# Side-chain preferences of a minibinder against a Triticinae peptidylprolyl isomerase

The target was a peptidylprolyl isomerase from Triticinae, possibly a single domain of the protein. Its site was a largely helical surface where methionines and other nonpolar residues lay among arginines.

Target sequence: MECGNTPIEVAASKGSRDMVEMLFPLTSPVSTLPNWSIDGIISHVKHFGLKPMDKQKCAKIRTELKQKASEAFKEGKYYVASEMYTGAMAFDPSPDDCATILANRSLSTLRGGNGRAALSDATMCRMARPLWPKACYREGAALMLLKKYERACEAFADGLKLDPTNGDLANALSASCTQILDNSHVQNILVAGKPKKQQRMLVAVKSD

The starting binder, with 75 residues in three helices, was: SNFMILGRLIAWYIQKVRELKKKKGDYAEELDEIEDALKKLAKKVKESGGNEDLFEDLLEQMKDLREKVRAIAAQ

Computed backbone of the complex, before any changes:
Amino acid sequence: MECGNTPIEVAASKGSRDMVEMLFPLTSPVSTLPNWSIDGIISHVKHFGLKPMDKQKCAKIRTELKQKASEAFKEGKYYVASEMYTGAMAFDPSPDDCATILANRSLSTLRGGNGRAALSDATMCRMARPLWPKACYREGAALMLLKKYERACEAFADGLKLDPTNGDLANALSASCTQILDNSHVQNILVAGKPKKQQRMLVAVKSD
Amino acid sequence: SNFMILGRLIAWYIQKVRELKKKKGDYAEELDEIEDALKKLAKKVKESGGNEDLFEDLLEQMKDLREKVRAIAAQ
């Protein structure tokens, strides 16, 4: 325990008994809580509150780990970057911060060649921020490595609905369509609906 | 671990469903069923105890519930 307030303590502070019950078997006993039980945790946090100093320490450590992960990634040390992002997850990220870390860990594991881990992270990223085009891109990219081209095409298309002017998504969609055509007889619906017309319209119709 | 992340996501979606019931009263029964399914999934995540062979199946079940929530939110 590096920062003093675990997810179960935060859940207790918000009065969510269901969430405390859910997290209890997933959380190692916290040494600062005298009664390690669902009722003991809720009672303690209700009475004493959260530790503000430890929250700031968590944020600092989380930021440092994200910075080190970015540096490792730029050096091509993808396993190291993935491990640093994993470490950052232990320091109480907000839901948005969790989505950012997941997107970055997904890319790191993808570059390291692990499509299954990249897909799991991208899927969870999309759950945390479902309207974020980058999450769709990460999911599609992981699916491309796994050679699930039809599913990749769907993920990239979802991203384009959210950000129609995104050139990276348009290019990725086109690449997935090419792989579908190269590998198999026909994916006529996907090709007919997306490739060249969509890309040209995106370039021509930028307004914001 | 990834099980802890999934547990956080499930809990967050339970809160989203409760908020959505306030806005989409016509869907209250369907949203109640979704909330119950999310709670059952949280128990499955809890009972799996970090068995990595089960993680992908649990994640897929969460994806299905997420899509049901998004479909109602879009109504």

All structures were predicted, and every outcome came from comparing modelled interfaces rather than from measurement.

Initially, Ile5 and Leu9 on binder helix 1 covered the target's Met89, Leu102, Met124, Met127 and Ala128. Phe55, Leu59 and Met62 on helix 3 extended this packing, while the binder's Asn2, Tyr13 and Glu56 supplied polar contacts. Each variant was made from, and compared with, the best design so far, termed the baseline. All replacements were in the binder.

## 1. Positions 2, 13, 14 and 46

Replacing Asn2 with Gln, Tyr13 with Trp, Ile14 with Met and Lys46 with Asp was predicted to be very harmful. Gln2 lost the hydrogen bond to target Arg105, and Asp46, on helix 2, lost both a hydrogen bond to the target's Glu21 backbone and contact with its Pro25. Trp13 still bonded to the backbone of target Met127 but leaned on Pro130 instead, while position 14 stayed outside the interface. The missing bonds may explain the decline.

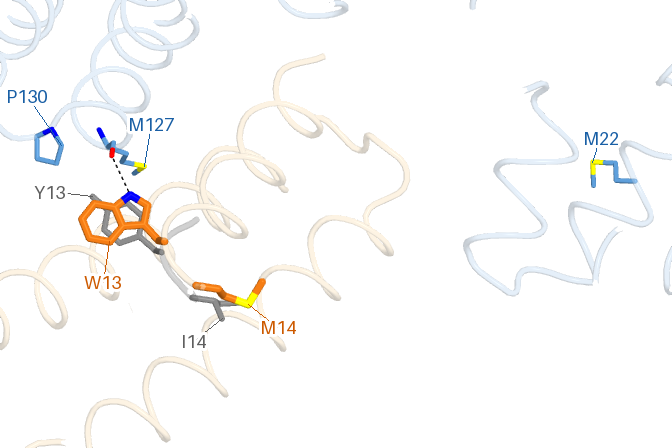
Tyr13 to Trp and Ile14 to Met, with old side chains in gray, new ones in orange and target Met22, Met127 and Pro130 in blue. In every panel, a dashed line is a polar contact in that particular model; some don't hold up in repeat predictions, and the text doesn't count them.

## 2. Positions 9, 42, 59 and 66

With Leu9 to Tyr, Ala42 to Leu, Leu59 to Phe and Arg66 to Met, the modelled interaction became much weaker. The binder could not be placed reliably, leaving its new contacts unknown. Both leucines had rested against target Met127, where aromatic rings may have been too bulky.

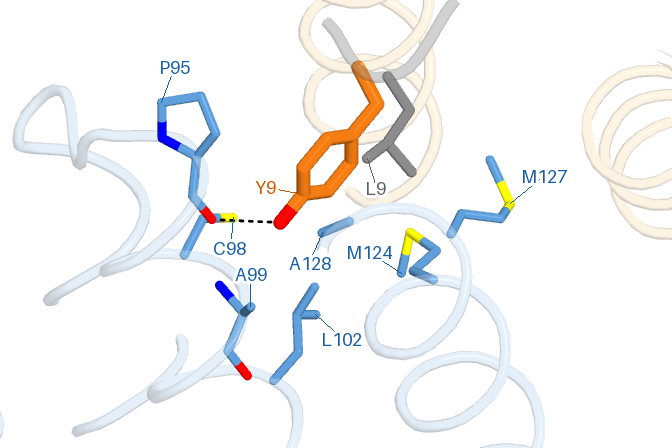
Leu9 to Tyr, shown with target Leu102, Met124, Met127 and Ala128.

## 3. Positions 4, 18, 56 and 59

The variant carrying Met4 to Asn, Arg18 to Phe, Glu56 to Tyr and Leu59 to Val was expected to be a far weaker binder. Neutral Tyr56 could not keep the salt bridge to target Arg116. The shorter Val59 held target Thr123 but no longer Ser120 or Met127. Asn4 lost target Leu26, Phe18 made no lasting contact, and the binder shifted.

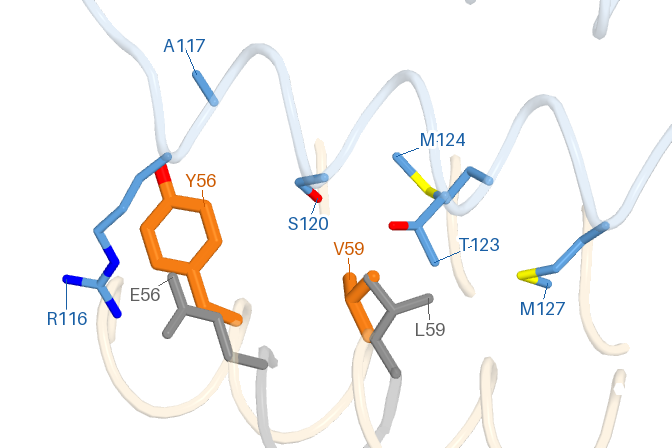
Leu59 to Val and Glu56 to Tyr, with target Arg116, Ser120, Thr123 and Met127.

## 4. Positions 7, 11, 17 and 63

Together, Gly7 to Ala, Ala11 to Ser, Val17 to Ile and Lys63 to Asn were predicted to be helpful, and all four entered the baseline. On helix 3, Asn63 kept the lysine's contacts with target Thr123 and Met127 without putting a positive charge near target Arg151. On helix 1, Ala7 settled against target Met22, which glycine had only grazed. Ser11 stayed on target Met19, and Ile17 lay outside the interface. Less repulsion and closer packing could both have contributed.

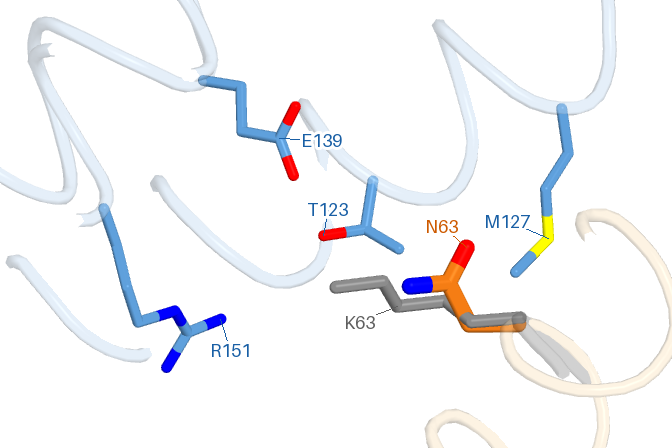
Lys63 to Asn, with target Thr123, Met127, Glu139 and Arg151.

## 5. Positions 5, 8 and 63

Ile5 to Thr, Arg8 to Asn and Asn63 to Lys greatly weakened the modelled interaction. The smaller, more polar Thr5 retained target Leu102 and Met124 but lost Met89. Asn8 left target Met19, and Lys63 restored the positive charge beside target Arg151. The binder also moved, drawing its Phe3 and Met4 off target Leu26.

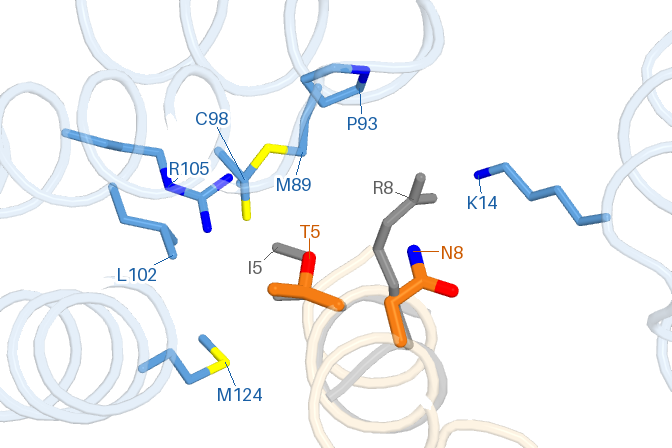
Ile5 to Thr and Arg8 to Asn, with target Lys14, Met89, Leu102 and Met124.

## 6. Positions 8, 49, 56 and 63

Combining Arg8 to Gly, Gly49 to Asp, Glu56 to Thr and Asn63 to Leu was predicted to be severely harmful. No dependable binding arrangement emerged. Threonine lacked the charge that had paired Glu56 with target Arg116, and glycine may have destabilized helix 1, although neither effect was isolated.

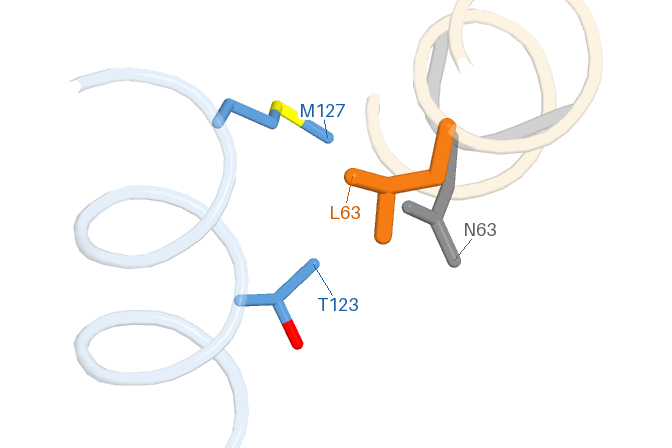
Asn63 to Leu, overlaid on the baseline pose beside target Thr123 and Met127.

## 7. Positions 2, 5 and 9

Three replacements on helix 1, Asn2 to Leu, Ile5 to Phe and Leu9 to Ile, were expected to give a much weaker binder. Its position on the target was uncertain. A leucine side chain could not reproduce Asn2's hydrogen bond to target Arg105. Positions 5 and 9 remained nonpolar, but their new shapes may have fitted poorly around target Met124.

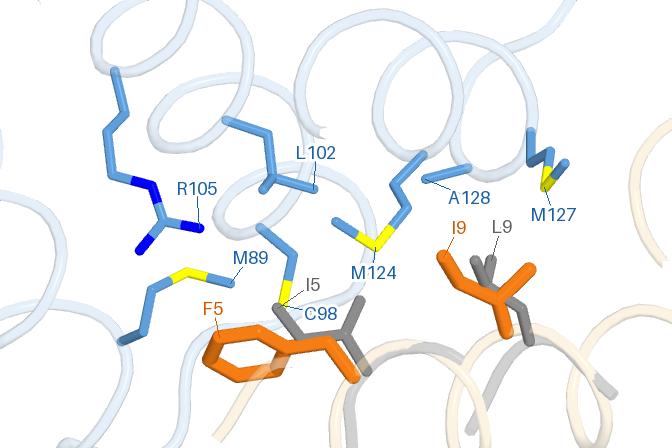
Ile5 to Phe and Leu9 to Ile, with target Met89, Leu102, Met124 and Met127.

## 8. Positions 8, 31 and 66

After Arg8 to Asn, Leu31 to Gly and Arg66 to Ala, the modelled interaction grew stronger, and this variant became the baseline. Ala66 gave up most contact with target Met127 but removed a positive charge near target Arg126, plausibly a favorable exchange. Position 31, on helix 2, made no lasting target contact before or after. Asn8 preserved the contact with target Met19 this time, suggesting that it was not by itself responsible for the decline of variant 5.

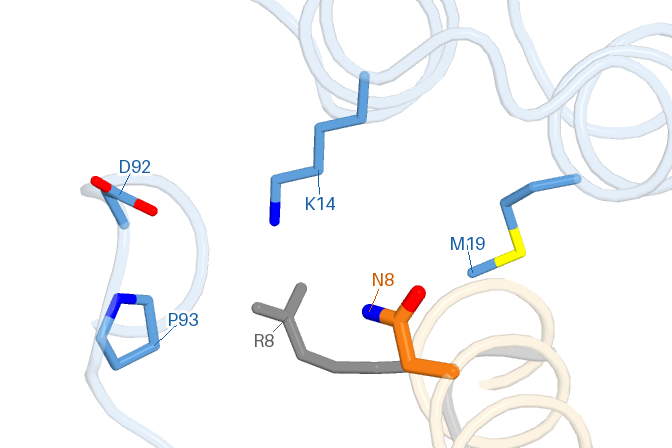
Arg8 to Asn, with target Lys14, Met19, Asp92 and Pro93.

## 9. Positions 9, 56, 60 and 63

Leu9 to Val, Glu56 to Leu, Glu60 to Arg and Asn63 to Met were jointly predicted to be very harmful. The complex was too uncertain to assign contacts. Valine shortened a side chain that had reached target Met124, Met127 and Ala128, and Leu56 offered target Arg116 no opposite charge. Either loss could have mattered.

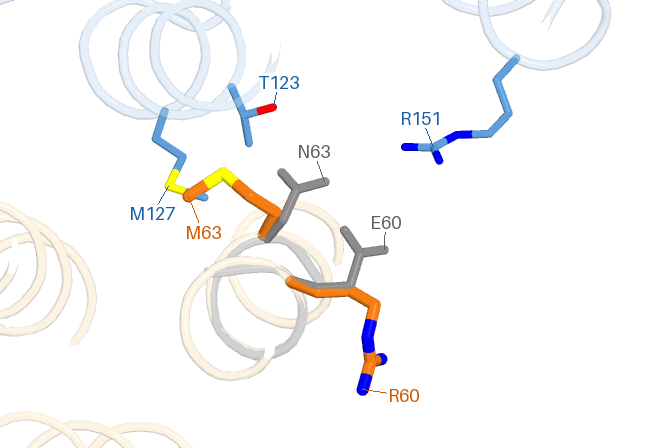
Asn63 to Met and Glu60 to Arg, superimposed on the baseline pose with target Thr123, Met127 and Arg151.

## 10. Positions 3, 5, 9 and 49

With Phe3 to Met, Ile5 to Val, Leu9 to Ala and Gly49 to Ser, a far weaker binder was expected. The prediction yielded no trustworthy placement. Trimming positions 5 and 9 together probably left too little side chain to cover the nonpolar surface around target Leu102 and Met124.

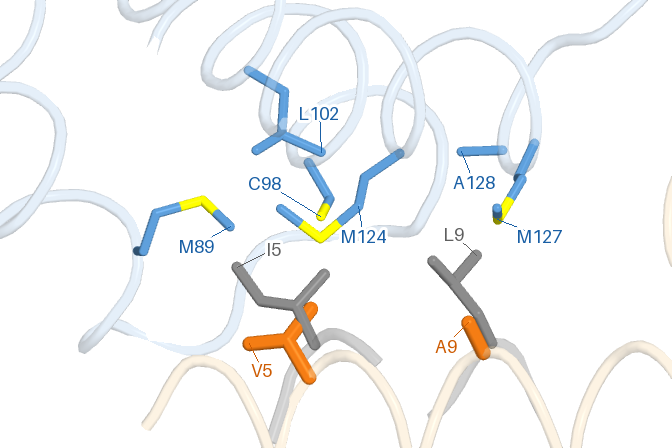
Ile5 to Val and Leu9 to Ala, overlaid on the baseline pose with target Met89, Leu102, Met124 and Met127.

## 11. Positions 5, 42, 59 and 63

Under Ile5 to Ala, Ala42 to Leu, Leu59 to Tyr and Asn63 to Thr, the modelled interaction weakened sharply. The binding geometry was unresolved. Alanine may have left a gap beside target Met89 and Leu102, while tyrosine may have crowded the space Leu59 had occupied against target Ser120, Met124 and Met127.

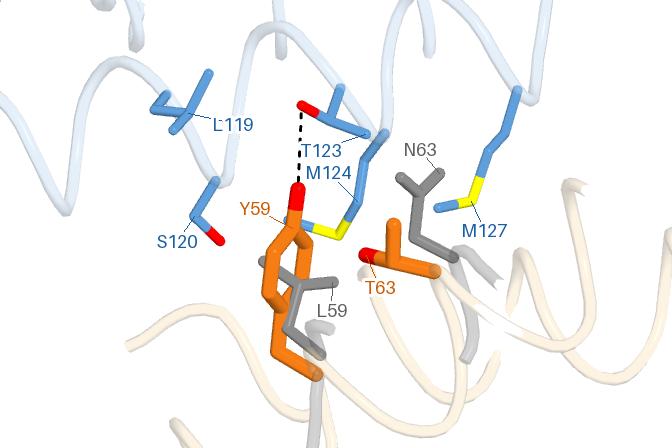
Leu59 to Tyr and Asn63 to Thr, with target Ser120, Thr123, Met124 and Met127.

## 12. Positions 4, 55 and 63

The set of Met4 to Gln, Phe55 to Leu and Asn63 to Phe was predicted to be strongly harmful. Gln4 kept target Leu26 but lost Leu23 and Thr27. Whereas Phe55 had lain against target Met124, Leu55 only brushed target Ser120. Phe63 stayed on target Thr123 but exchanged Met127 for Arg126, and binder Leu59 also lost target Met127. Poorer coverage of the two central methionines was a likely cause.

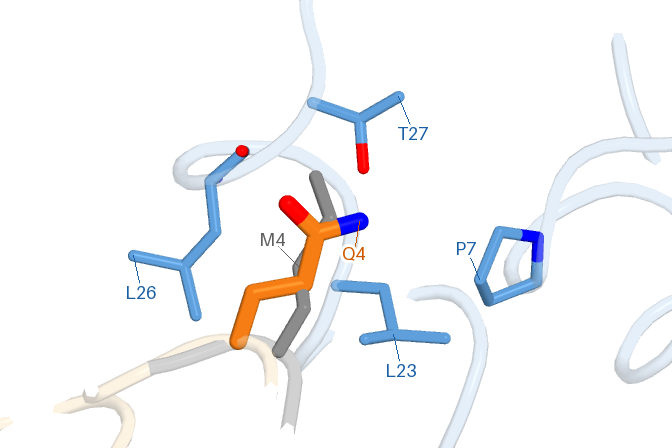
Met4 to Gln, with target Pro7, Leu23, Leu26 and Thr27.

## 13. Positions 4, 7, 62 and 70

Met4 to Ile, Ala7 to Val, Met62 to Ile and Arg70 to Val made the modelled interaction far weaker. No reliable contacts were available to explain this. All four new residues branched next to the backbone, which tends to disfavor helices, and Ile62 may have followed the surface of target Met127 less well than flexible methionine had.

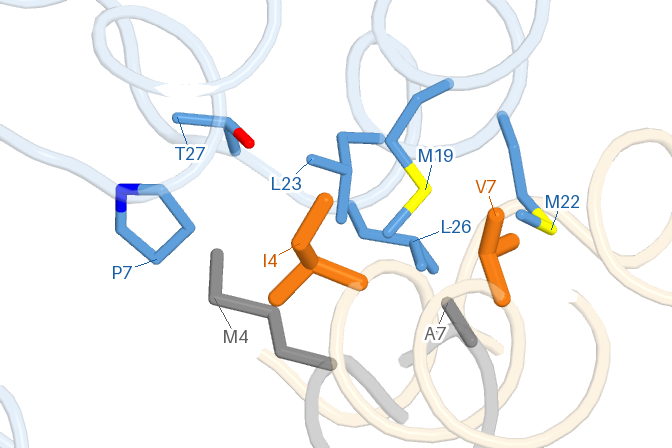
Met4 to Ile and Ala7 to Val, placed on the baseline pose with target Met22, Leu23, Leu26 and Thr27.

## 14. Positions 3, 7, 12 and 63

A variant with Phe3 to Leu, Ala7 to Ile, Trp12 to Phe and Asn63 to Glu was expected to bind much more weakly. Positions 3, 7 and 12 lost their respective contacts with target Leu26, Met22 and Ala128. Glu63 still met target Thr123 and Met127 but brought a negative charge near target Glu139, so repulsion may have compounded the losses along helix 1.

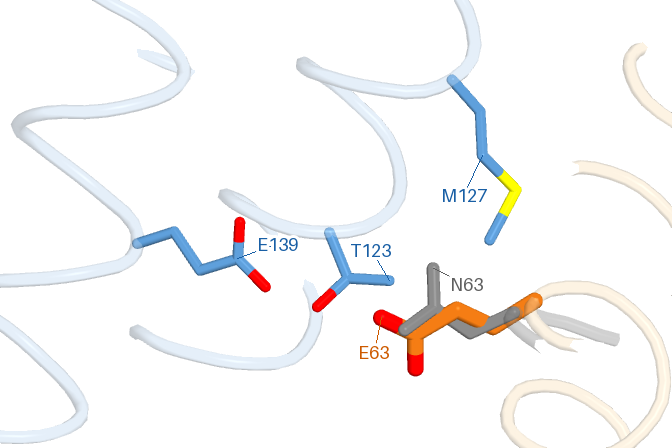
Asn63 to Glu, with target Thr123, Met127 and Glu139.

## 15. Positions 9, 13, 56 and 59

For Leu9 to Lys, Tyr13 to Asn, Glu56 to Ile and Leu59 to Val, the predicted effect was highly harmful. The binder found no well-defined position. Lysine introduced a charge where leucine had faced nonpolar residues, two side chains that had met target Met127 became smaller, and the acidic partner of target Arg116 was removed.

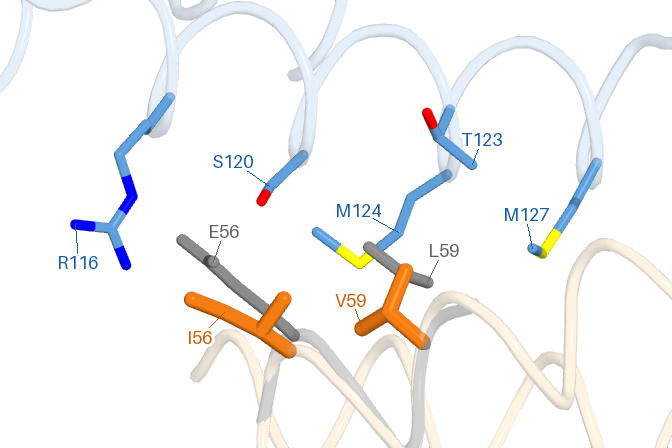
Glu56 to Ile and Leu59 to Val, overlaid on the baseline pose with target Arg116, Ser120, Met124 and Met127.

## 16. Positions 60, 63 and 70

On helix 3, Glu60 to Gln, Asn63 to Asp and Arg70 to His weakened the modelled interaction greatly. Position 60 remained off the interface, and His70 kept the contact with target Pro130. Asp63, though similar in shape to asparagine, placed a negative charge near target Glu139, and binder Leu59 lost target Met127. Together with variant 14, this suggested that acids suited position 63 poorly.

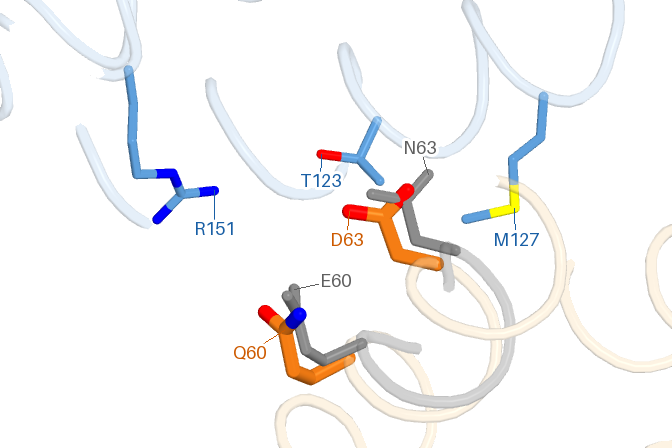
Asn63 to Asp and Glu60 to Gln, with target Thr123, Met127 and Arg151.

## 17. Positions 9, 55, 59 and 66

Leu9 to Pro, Phe55 to Asp, Leu59 to Met and Ala66 to Ile were expected to produce a far weaker binder. The complex could not be modelled with confidence. Proline probably disrupted helix 1, and aspartate was a poor chemical substitute for the ring that had covered target Met124.

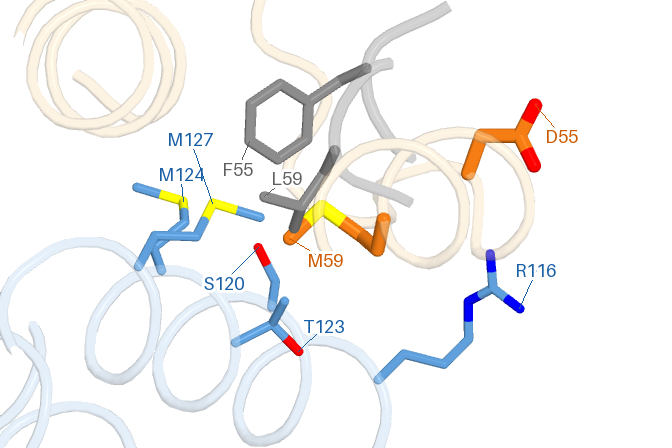
Leu59 to Met and Phe55 to Asp, with target Arg116, Ser120, Met124 and Met127.

## 18. Positions 16, 21, 26 and 70

Lys16 to Ala, Lys21 to Ala, Asp26 to Glu and Arg70 to Gln were predicted to be helpful and were retained. Only position 70 was in steady contact with the target: glutamine stayed against its Pro130 while removing a positive charge near its Arg126. The binder shifted, bringing Trp12 onto target Ser94 and Cys98, while Phe3 and Met4 left target Leu26. Reduced repulsion may have helped, but the valine and histidine at position 70 in variants 13 and 16 showed that removing the arginine did not guarantee a gain.

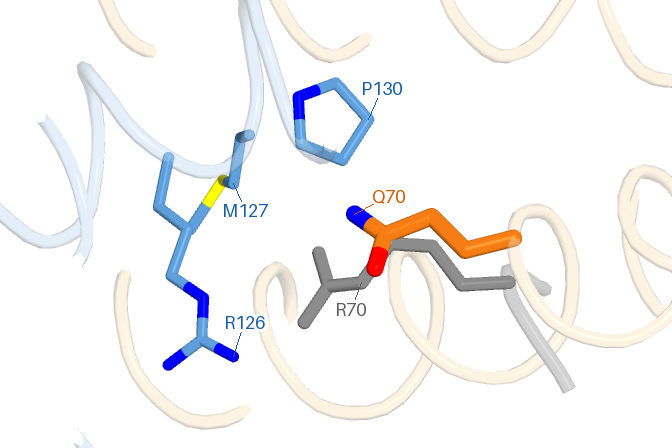
Arg70 to Gln, with target Arg126, Met127 and Pro130.

## The resulting design and the target's preferences

Variant 18 was the best design overall and was expected to be a much stronger binder than the start. It added its four replacements to Ala7, Ser11, Ile17 and Asn63 from variant 4, and Asn8, Gly31 and Ala66 from variant 8.

Final sequence: SNFMILANLISWYIQAIRELAKKKGEYAEEGDEIEDALKKLAKKVKESGGNEDLFEDLLEQMNDLAEKVQAIAAQ

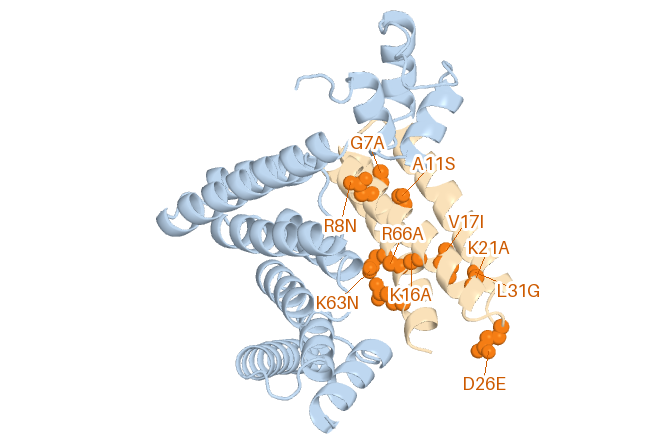
The final complex, with the target in pale blue, the binder in pale orange and side chains that differ from the start as orange spheres.

Because replacements always came in groups, the preferences at single positions remained inferences. The predictions favored a closely fitted nonpolar core around target Met124 and Met127, formed by binder Ile5, Leu9, Phe55, Leu59 and Met62. Every variant that altered this core fared much worse, whether the new side chain was larger, smaller or differently branched. Around it, the favored designs kept Trp12 for packing, Asn2 and Tyr13 for hydrogen bonds to target Arg105 and the Met127 backbone, and an acid at position 56 for target Arg116.

Further along helix 3, the predictions favored neutral residues: Asn63 between the target's oppositely charged Glu139 and Arg151, and Ala66 and Gln70 near its Arg126. Neutrality alone did not ensure a gain, since variants with other uncharged residues at these positions also declined. The features to avoid, according to the predictions, were a charge of either sign at position 63, positive charges facing target Arg126, loss of the salt bridge, helix-breaking residues at the interface and any reshaping of the nonpolar core.